User: The target is a heavy metal transport/detoxification protein from Clostridia, or possibly one domain of it, and the binder is an 85-residue minibinder.

Target: MKKRLTVEGMTCGKCVTNVKIALQGVHGVDNVDVHLKSQIVVVDGTDSVNDKEMKCAIEDAGYIVEKIEQA

Starting binder: GLSLAEFRRRGEAIRRRFEAARTLEEKREILREFLRLVDRFFAQVRKRGDIRRALPTEPELRGVYMFFYATASRMAEVVDRLAAQ

The two are predicted to dock like this:
């Protein structure tokens, strides 16, 4: 599984770190690569990764998921 | 593999070095080191099972997770602030 998340509200290095660690706690997530300038987060993981859980993790960290796409 | 106590101990040692470092460049390097330890923690813990499911019922695991999250966030905030000067 590889997903591309468009995430609003990421403005600095703290945001990159917060989003990365929040997603690393989601079941099935293996790798998280945050691209601050483009506001894109690329997530690699198992087929068990749930889009709703990823969205919840990011929103709990204080950011907004605009969309989640198959990468 | 490292124990949870070893992860915490190593993380605290890196935090102390971060606090003592005097330059932006030094702090950036130490933050990268801290994040590598965090990456190692998640890689090891994922092999044991579902982290998010375990957090409510495993206080030692929860403690290390929360320590890493809060510390990394604070370190990154300090680096951001210094870089803006």
């Amino acid at each position: 599984m590889k997903k591309r998340l468009t995430v609003e509200g990421m403005t600095c290095g703290k945001c990159v770190t917060n989003v990365k660690i929040a997603l690393q706690g989601v079941h099935g997530v293996d790798n998280v690569d945050v691209h601050l300038k483009s506001q894109i987060v690329v997530v690699d993981g198992t087929d068990s990764v749930n889009d709703k859980e990823m969205k919840c993790a990011i929103e709990d960290a204080g950011y907004i998921v605009e969309k989640i796409e198959q990468a | 593999g490292l124990s949870l106590a070893e992860f915490r101990r190593r993380g605290e040692a890196i935090r102390r070095r971060f606090e003592a470092a005097r330059t932006l460049e030094e702090k950036r390097e130490i933050l990268r080191e801290f994040l590598r330890l965090v990456d190692r923690f998640f890689a090891q813990v994922r092999k044991r099972g579902d982290i998010r499911r375990a957090l409510p019922t495993e206080p030692e695991l929860r403690g290390v997770y929360m320590f890493f999250y809060a510390t990394a966030s604070r370190m990154a905030e300090v680096v951001d602030r210094l870089a803006a000067q």

Where does the binder sit?

Model: It covers a mostly helical face running from target Cys12 to Asp30, with hydrophobic Ile21 in the middle, and reaches a neighbouring helix around Ala57. All the complexes here are computed models, so every outcome is a prediction rather than a measurement.

User: Each variant is compared with the incumbent, the best design so far. What do Leu35 to Tyr and Arg46 to Glu do?

Model: They are expected to hurt greatly. On binder helix 2, Leu35 only grazes target Thr17, while Arg46 forms a salt bridge with target Asp30 and hydrogen bonds to the backbone of Val29 and Asp30. The variant has no reliable placement. Glutamate probably repels Asp30, though the bulky tyrosine may contribute.

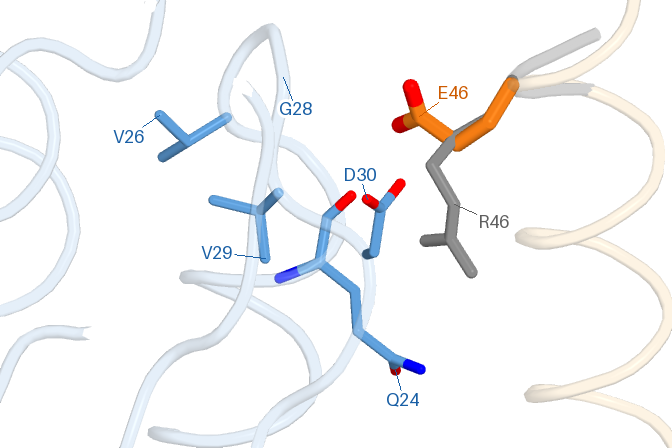
Arg46 to Glu is overlaid on the earlier pose, with the old side chain gray, the new one orange, and target residues, including Val29 and Asp30, blue. Here and below, any dashes link polar atoms that lie close in one sampled model; only those that persist from model to model count as bonds in the text.

User: What about Asp50 to Thr?

Model: This replacement is expected to hurt badly. Asp50, in the binder's loop, rests against target His27, and with threonine the binding pose becomes uncertain. A side chain that branches next to the backbone may suit this loop poorly.

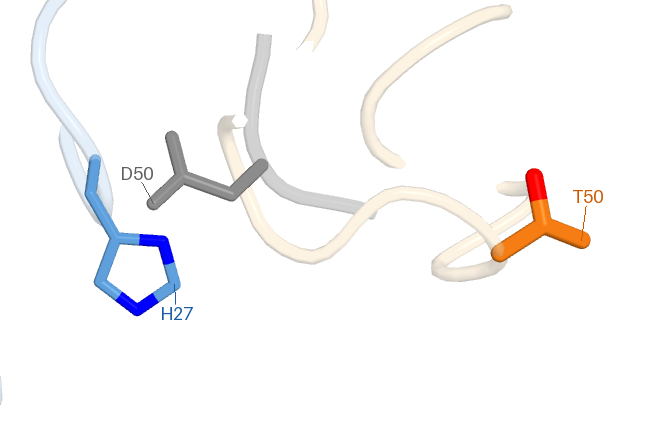
Asp50 to Thr is overlaid on the earlier pose beside target His27.

User: And Pro56 to Asp?

Model: It is expected to help, and joins the incumbent. Neither residue at this loop position steadily touches the target. Elsewhere, binder Tyr69 gains contact with target Ala22, while binder Arg52 loses its contacts with Gly25 and Val26. Removing proline may let the loop resettle, but the contacts don't clearly explain the gain.

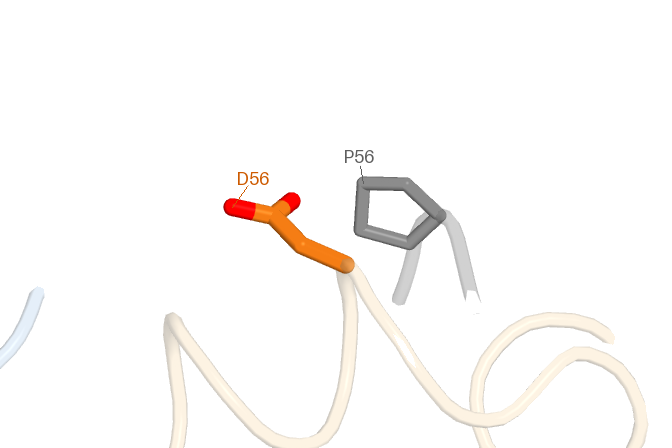
Pro56 to Asp appears with no target residue nearby.

User: How about Asp39 to Tyr, Arg46 to Gln, Ala76 to Glu and Asp80 to Tyr?

Model: Together they are expected to hurt severely. In the incumbent, Asp39 pairs with target Lys20 and hydrogen bonds to Gln24, and Arg46 meets Val29 and Asp30. On helix 3, Ala76 touches target Lys14, and Asp80 hydrogen bonds to the backbone of Gly13 and Lys14. No dependable pose emerges, plausibly because several polar anchors disappear at once.

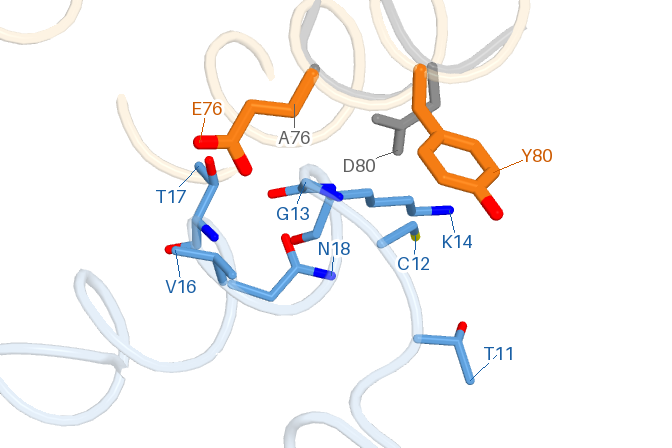
Ala76 to Glu and Asp80 to Tyr are overlaid on the earlier pose near target Cys12, Gly13 and Lys14.

User: Arg46 to Phe with Asp80 to Asn?

Model: That pair is expected to hurt greatly, and leaves the pose unresolved. Phenylalanine cannot reproduce arginine's hydrogen bond to target Val29, and neutral asparagine probably suits the backbone NH groups of Gly13 and Lys14 less well than aspartate. Either could be responsible.

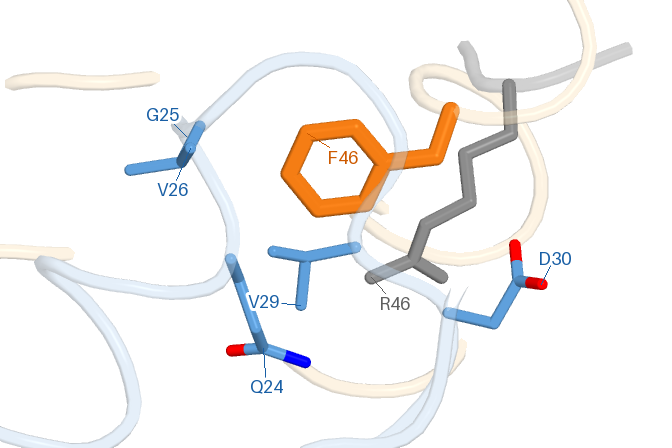
Arg46 to Phe is overlaid on the earlier pose near target Val29 and Asp30.

User: What of Ile14 to Leu, Ala43 to Pro, Asp50 to Asn and Ala76 to Ser?

Model: The set is expected to hurt badly. Binder Ile14 and Ala43 have no steady target contact, Asp50 hydrogen bonds to target His27, and Ala76 touches Lys14. The variant cannot be placed with confidence. Proline disrupting helix 2 is a reasonable suspect, but its effect isn't isolated.

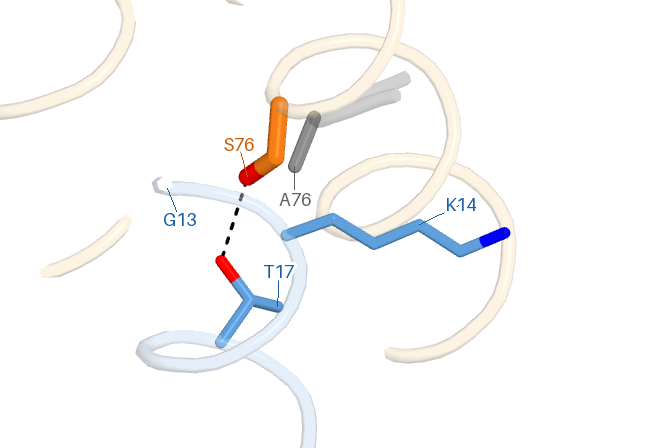
Ala76 to Ser is shown with target Gly13, Lys14 and Thr17.

User: And Asp50 to Asn with Leu55 to Met?

Model: These are expected to help, and both carry forward. Asn50 still leans on target His27, without aspartate's hydrogen bond, and Met55 brushes Gly25 as leucine does. The contacts don't explain the gain. Asparagine keeps aspartate's shape, which may be why the loop tolerates it better than threonine.

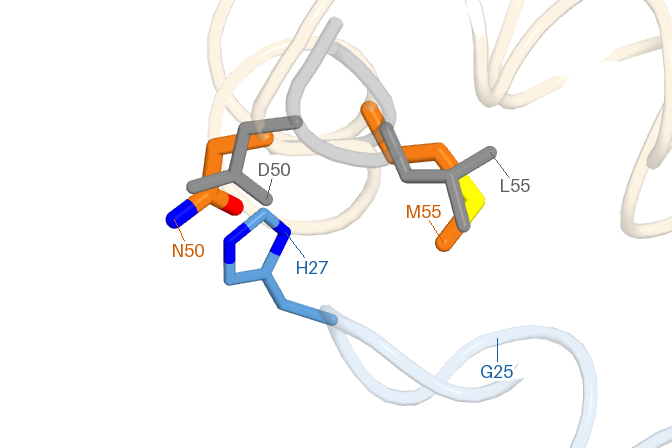
Asp50 to Asn and Leu55 to Met are shown with target Gly25 and His27.

User: How do Ala43 to Arg, Val45 to Phe, Lys47 to Gly and Arg62 to His fare?

Model: They are expected to help, and all enter the incumbent. None of these positions steadily contacts the target, before or after. However, binder Ile51 and Arg52 gain backbone hydrogen bonds with the backbone of target Gly25, and Asn50 leaves His27 to hydrogen bond with target Glu53. Binder Arg46 loses its bond to Val29. The group may work indirectly by repositioning the loop.

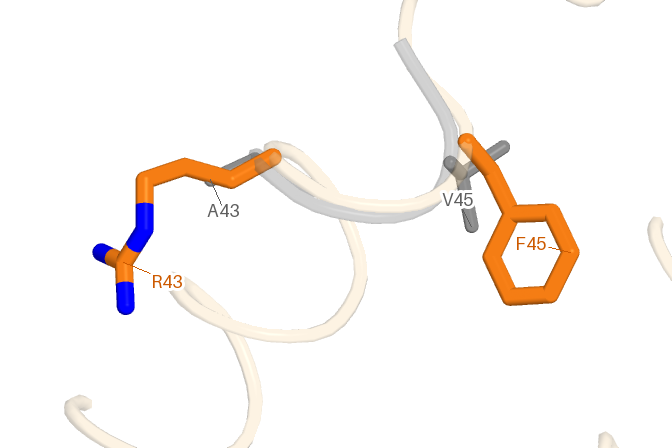
Ala43 to Arg and Val45 to Phe appear with no target residue nearby.

User: Leu4 to Pro?

Model: It is expected to hurt greatly. Neither residue has steady target contact, yet binder Arg46 loses its salt bridge to Asp30, Asn50 its bond to Glu53, and Ile51 its bond to Gly25. Proline may disturb helix 1 and the fold supporting the interface.

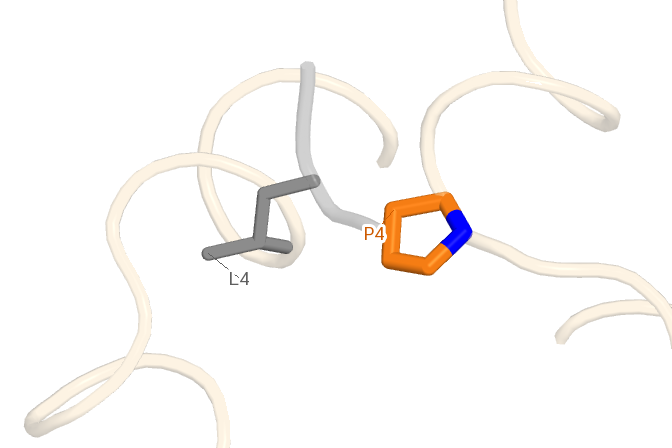
Leu4 to Pro is shown with no target residue in range.

User: What about Arg53 to Tyr and Ala76 to Leu?

Model: This variant is expected to hurt severely, and has no trustworthy pose. Tyrosine gives up binder Arg53's salt bridge with target Glu53, while leucine may crowd the spot where alanine fits against target Lys14 and Thr17.

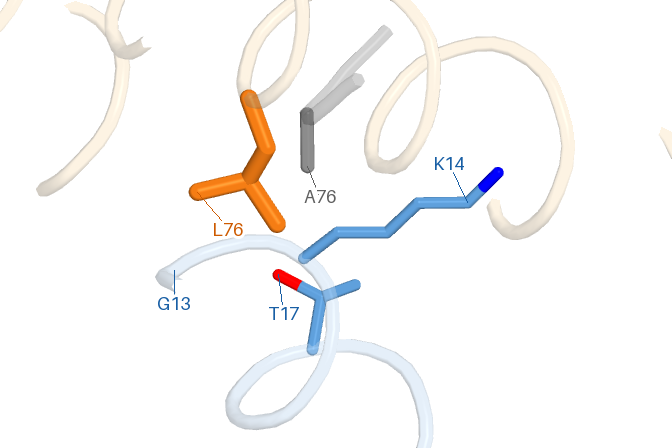
Ala76 to Leu is shown with target Gly13, Lys14 and Thr17.

User: Phe42 to His with Asp80 to Glu?

Model: These are expected to hurt badly. Binder Phe42 lies against target Ile21 and Gln24. Histidine keeps Gln24 and reaches Val29 and Asp30, but abandons Ile21. Glu80 touches only Cys12, losing the backbone bonds to Gly13 and Lys14, and binder Arg52 loses a salt bridge to Glu53. Both reduced hydrophobic contact and an overlong acid could matter.

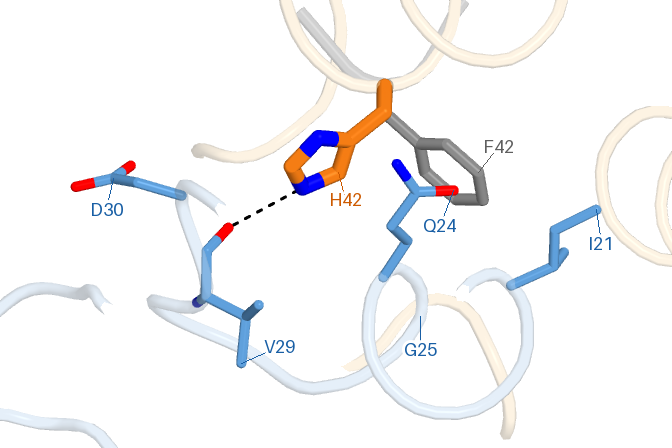
Phe42 to His is shown with target Ile21, Gln24, Val29 and Asp30.

User: And Leu35 to Phe with Asp80 to Glu?

Model: This pairing is also expected to hurt greatly, with no settled placement. Binder Leu35 only skims target Thr17 and Ile21, and a ring may not fit there. Glutamate keeps Asp80's charge but may overshoot the backbone of Gly13 and Lys14. Their effects can't be separated.

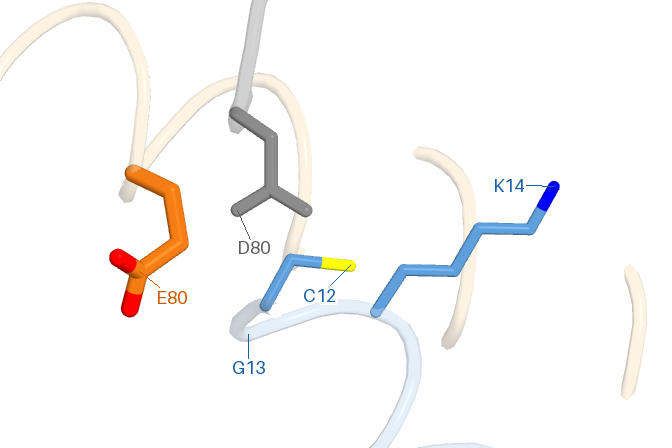
Asp80 to Glu is shown with target Cys12, Gly13 and Lys14.

User: How about Arg46 to Asn and Ala76 to Thr?

Model: They are expected to hurt, though less drastically. Asn46 trades the salt bridge with target Asp30 for a hydrogen bond to Val29's backbone. Thr76 keeps alanine's contacts, adds Gly13 and hydrogen bonds to Thr17. The lost charge pair may outweigh these additions.

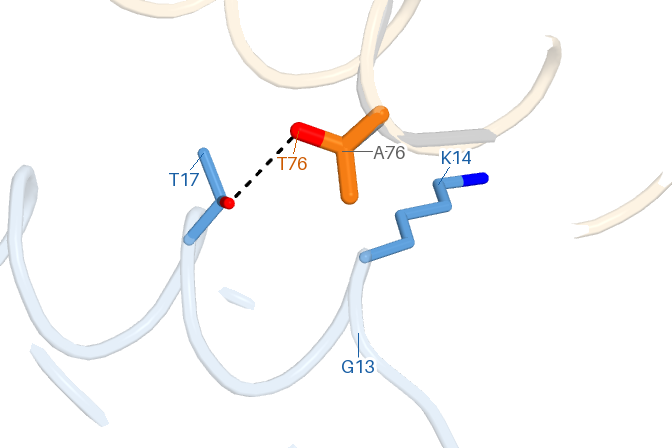
Ala76 to Thr is shown with target Gly13, Lys14 and Thr17.

User: Ile51 to Val?

Model: It is expected to make little difference, so the incumbent keeps isoleucine. Both residues bond to target Gly25 backbone to backbone, which presumably makes the shorter side chain unimportant.

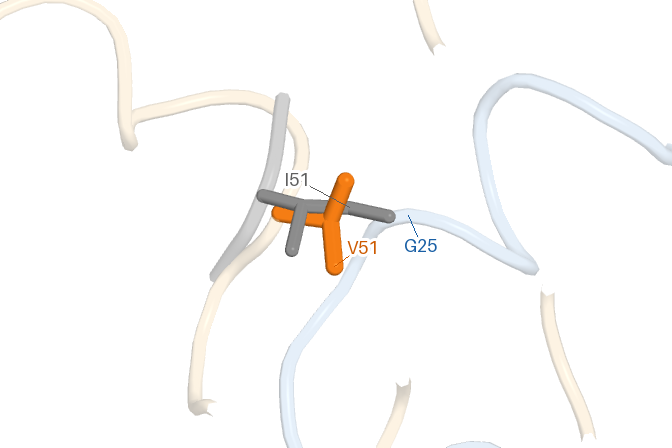
Ile51 to Val is shown beside target Gly25.

User: Phe7 to Tyr with Met66 to Arg?

Model: The pair is expected to help, and is kept. These positions, on helices 1 and 3, have no steady target contact in either form. Binder Arg52 regains contact with target Val26, suggesting an indirect effect whose cause is unclear.

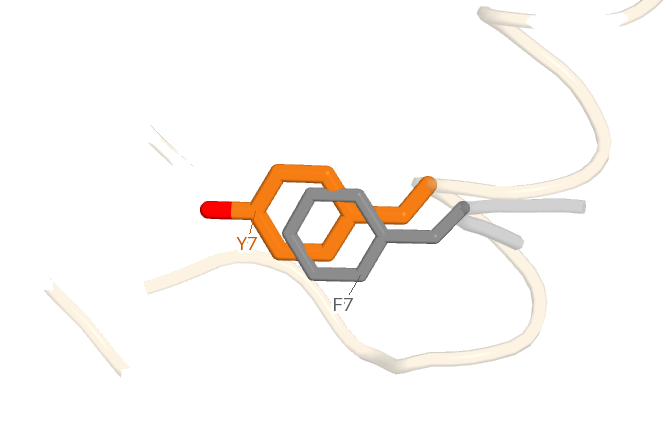
Phe7 to Tyr appears with no target residue nearby.

User: What about Phe42 to Met and Arg46 to His?

Model: They are expected to hurt severely, leaving the pose in doubt. Binder Phe42 covers target Ile21, Gln24 and Gly25, and Arg46 pairs with Asp30. Flexible methionine and shorter, mostly neutral histidine probably fill those roles poorly.

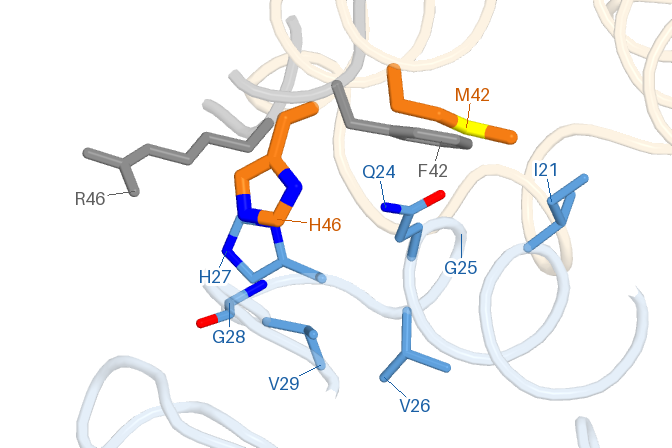
Arg46 to His and Phe42 to Met are shown with target Ile21, Gln24, Gly25 and Val29.

User: Which design comes out best overall?

Model: The incumbent, predicted to be far better than the start. It carries Phe7 to Tyr, Ala43 to Arg, Val45 to Phe, Lys47 to Gly, Asp50 to Asn, Leu55 to Met, Pro56 to Asp, Arg62 to His and Met66 to Arg, and its interface is modelled with confidence.

Final binder: GLSLAEYRRRGEAIRRRFEAARTLEEKREILREFLRLVDRFFRQFRGRGNIRRAMDTEPELHGVYRFFYATASRMAEVVDRLAAQ

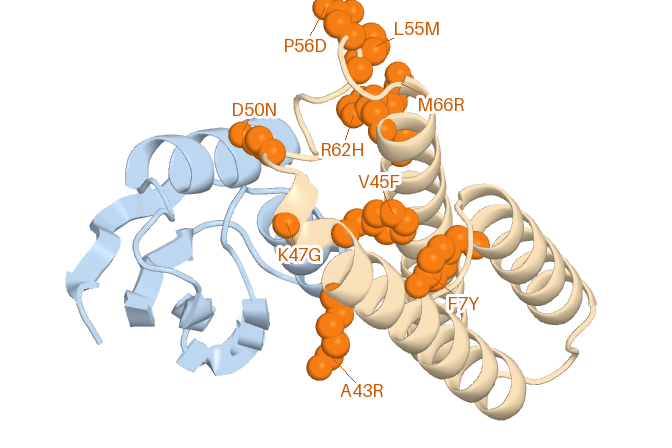
The final complex shows the target in pale blue, the binder in pale orange and the replaced side chains as orange spheres.

User: What does this target want from a binder?

Model: The predictions favor a hydrophobic centre, with binder Val38, Phe42 and Tyr69 around target Ile21, surrounded by complementary polar groups. Binder Asp39 and Glu77 meet target Lys20 and Lys14, Arg46 meets Asp30, and Ser73 bonds to Asn18. Helix 3 does best with a small residue at 76 and a short acid at 80, facing the backbone of target Gly13 and Lys14.

In the binder's loop, they favor backbone bonds to target Gly25, Asn50 bonding to Glu53, and arginines at 52 and 53 facing the acidic patch of Glu53 and Asp60. The predicted gains come from variants that alter this loop or positions outside the interface while keeping the helical anchors.

They disfavor threonine at 50, proline in the helices, and variants that replace Phe42, Arg46, Ala76 or Asp80, although those four are only ever changed alongside other positions.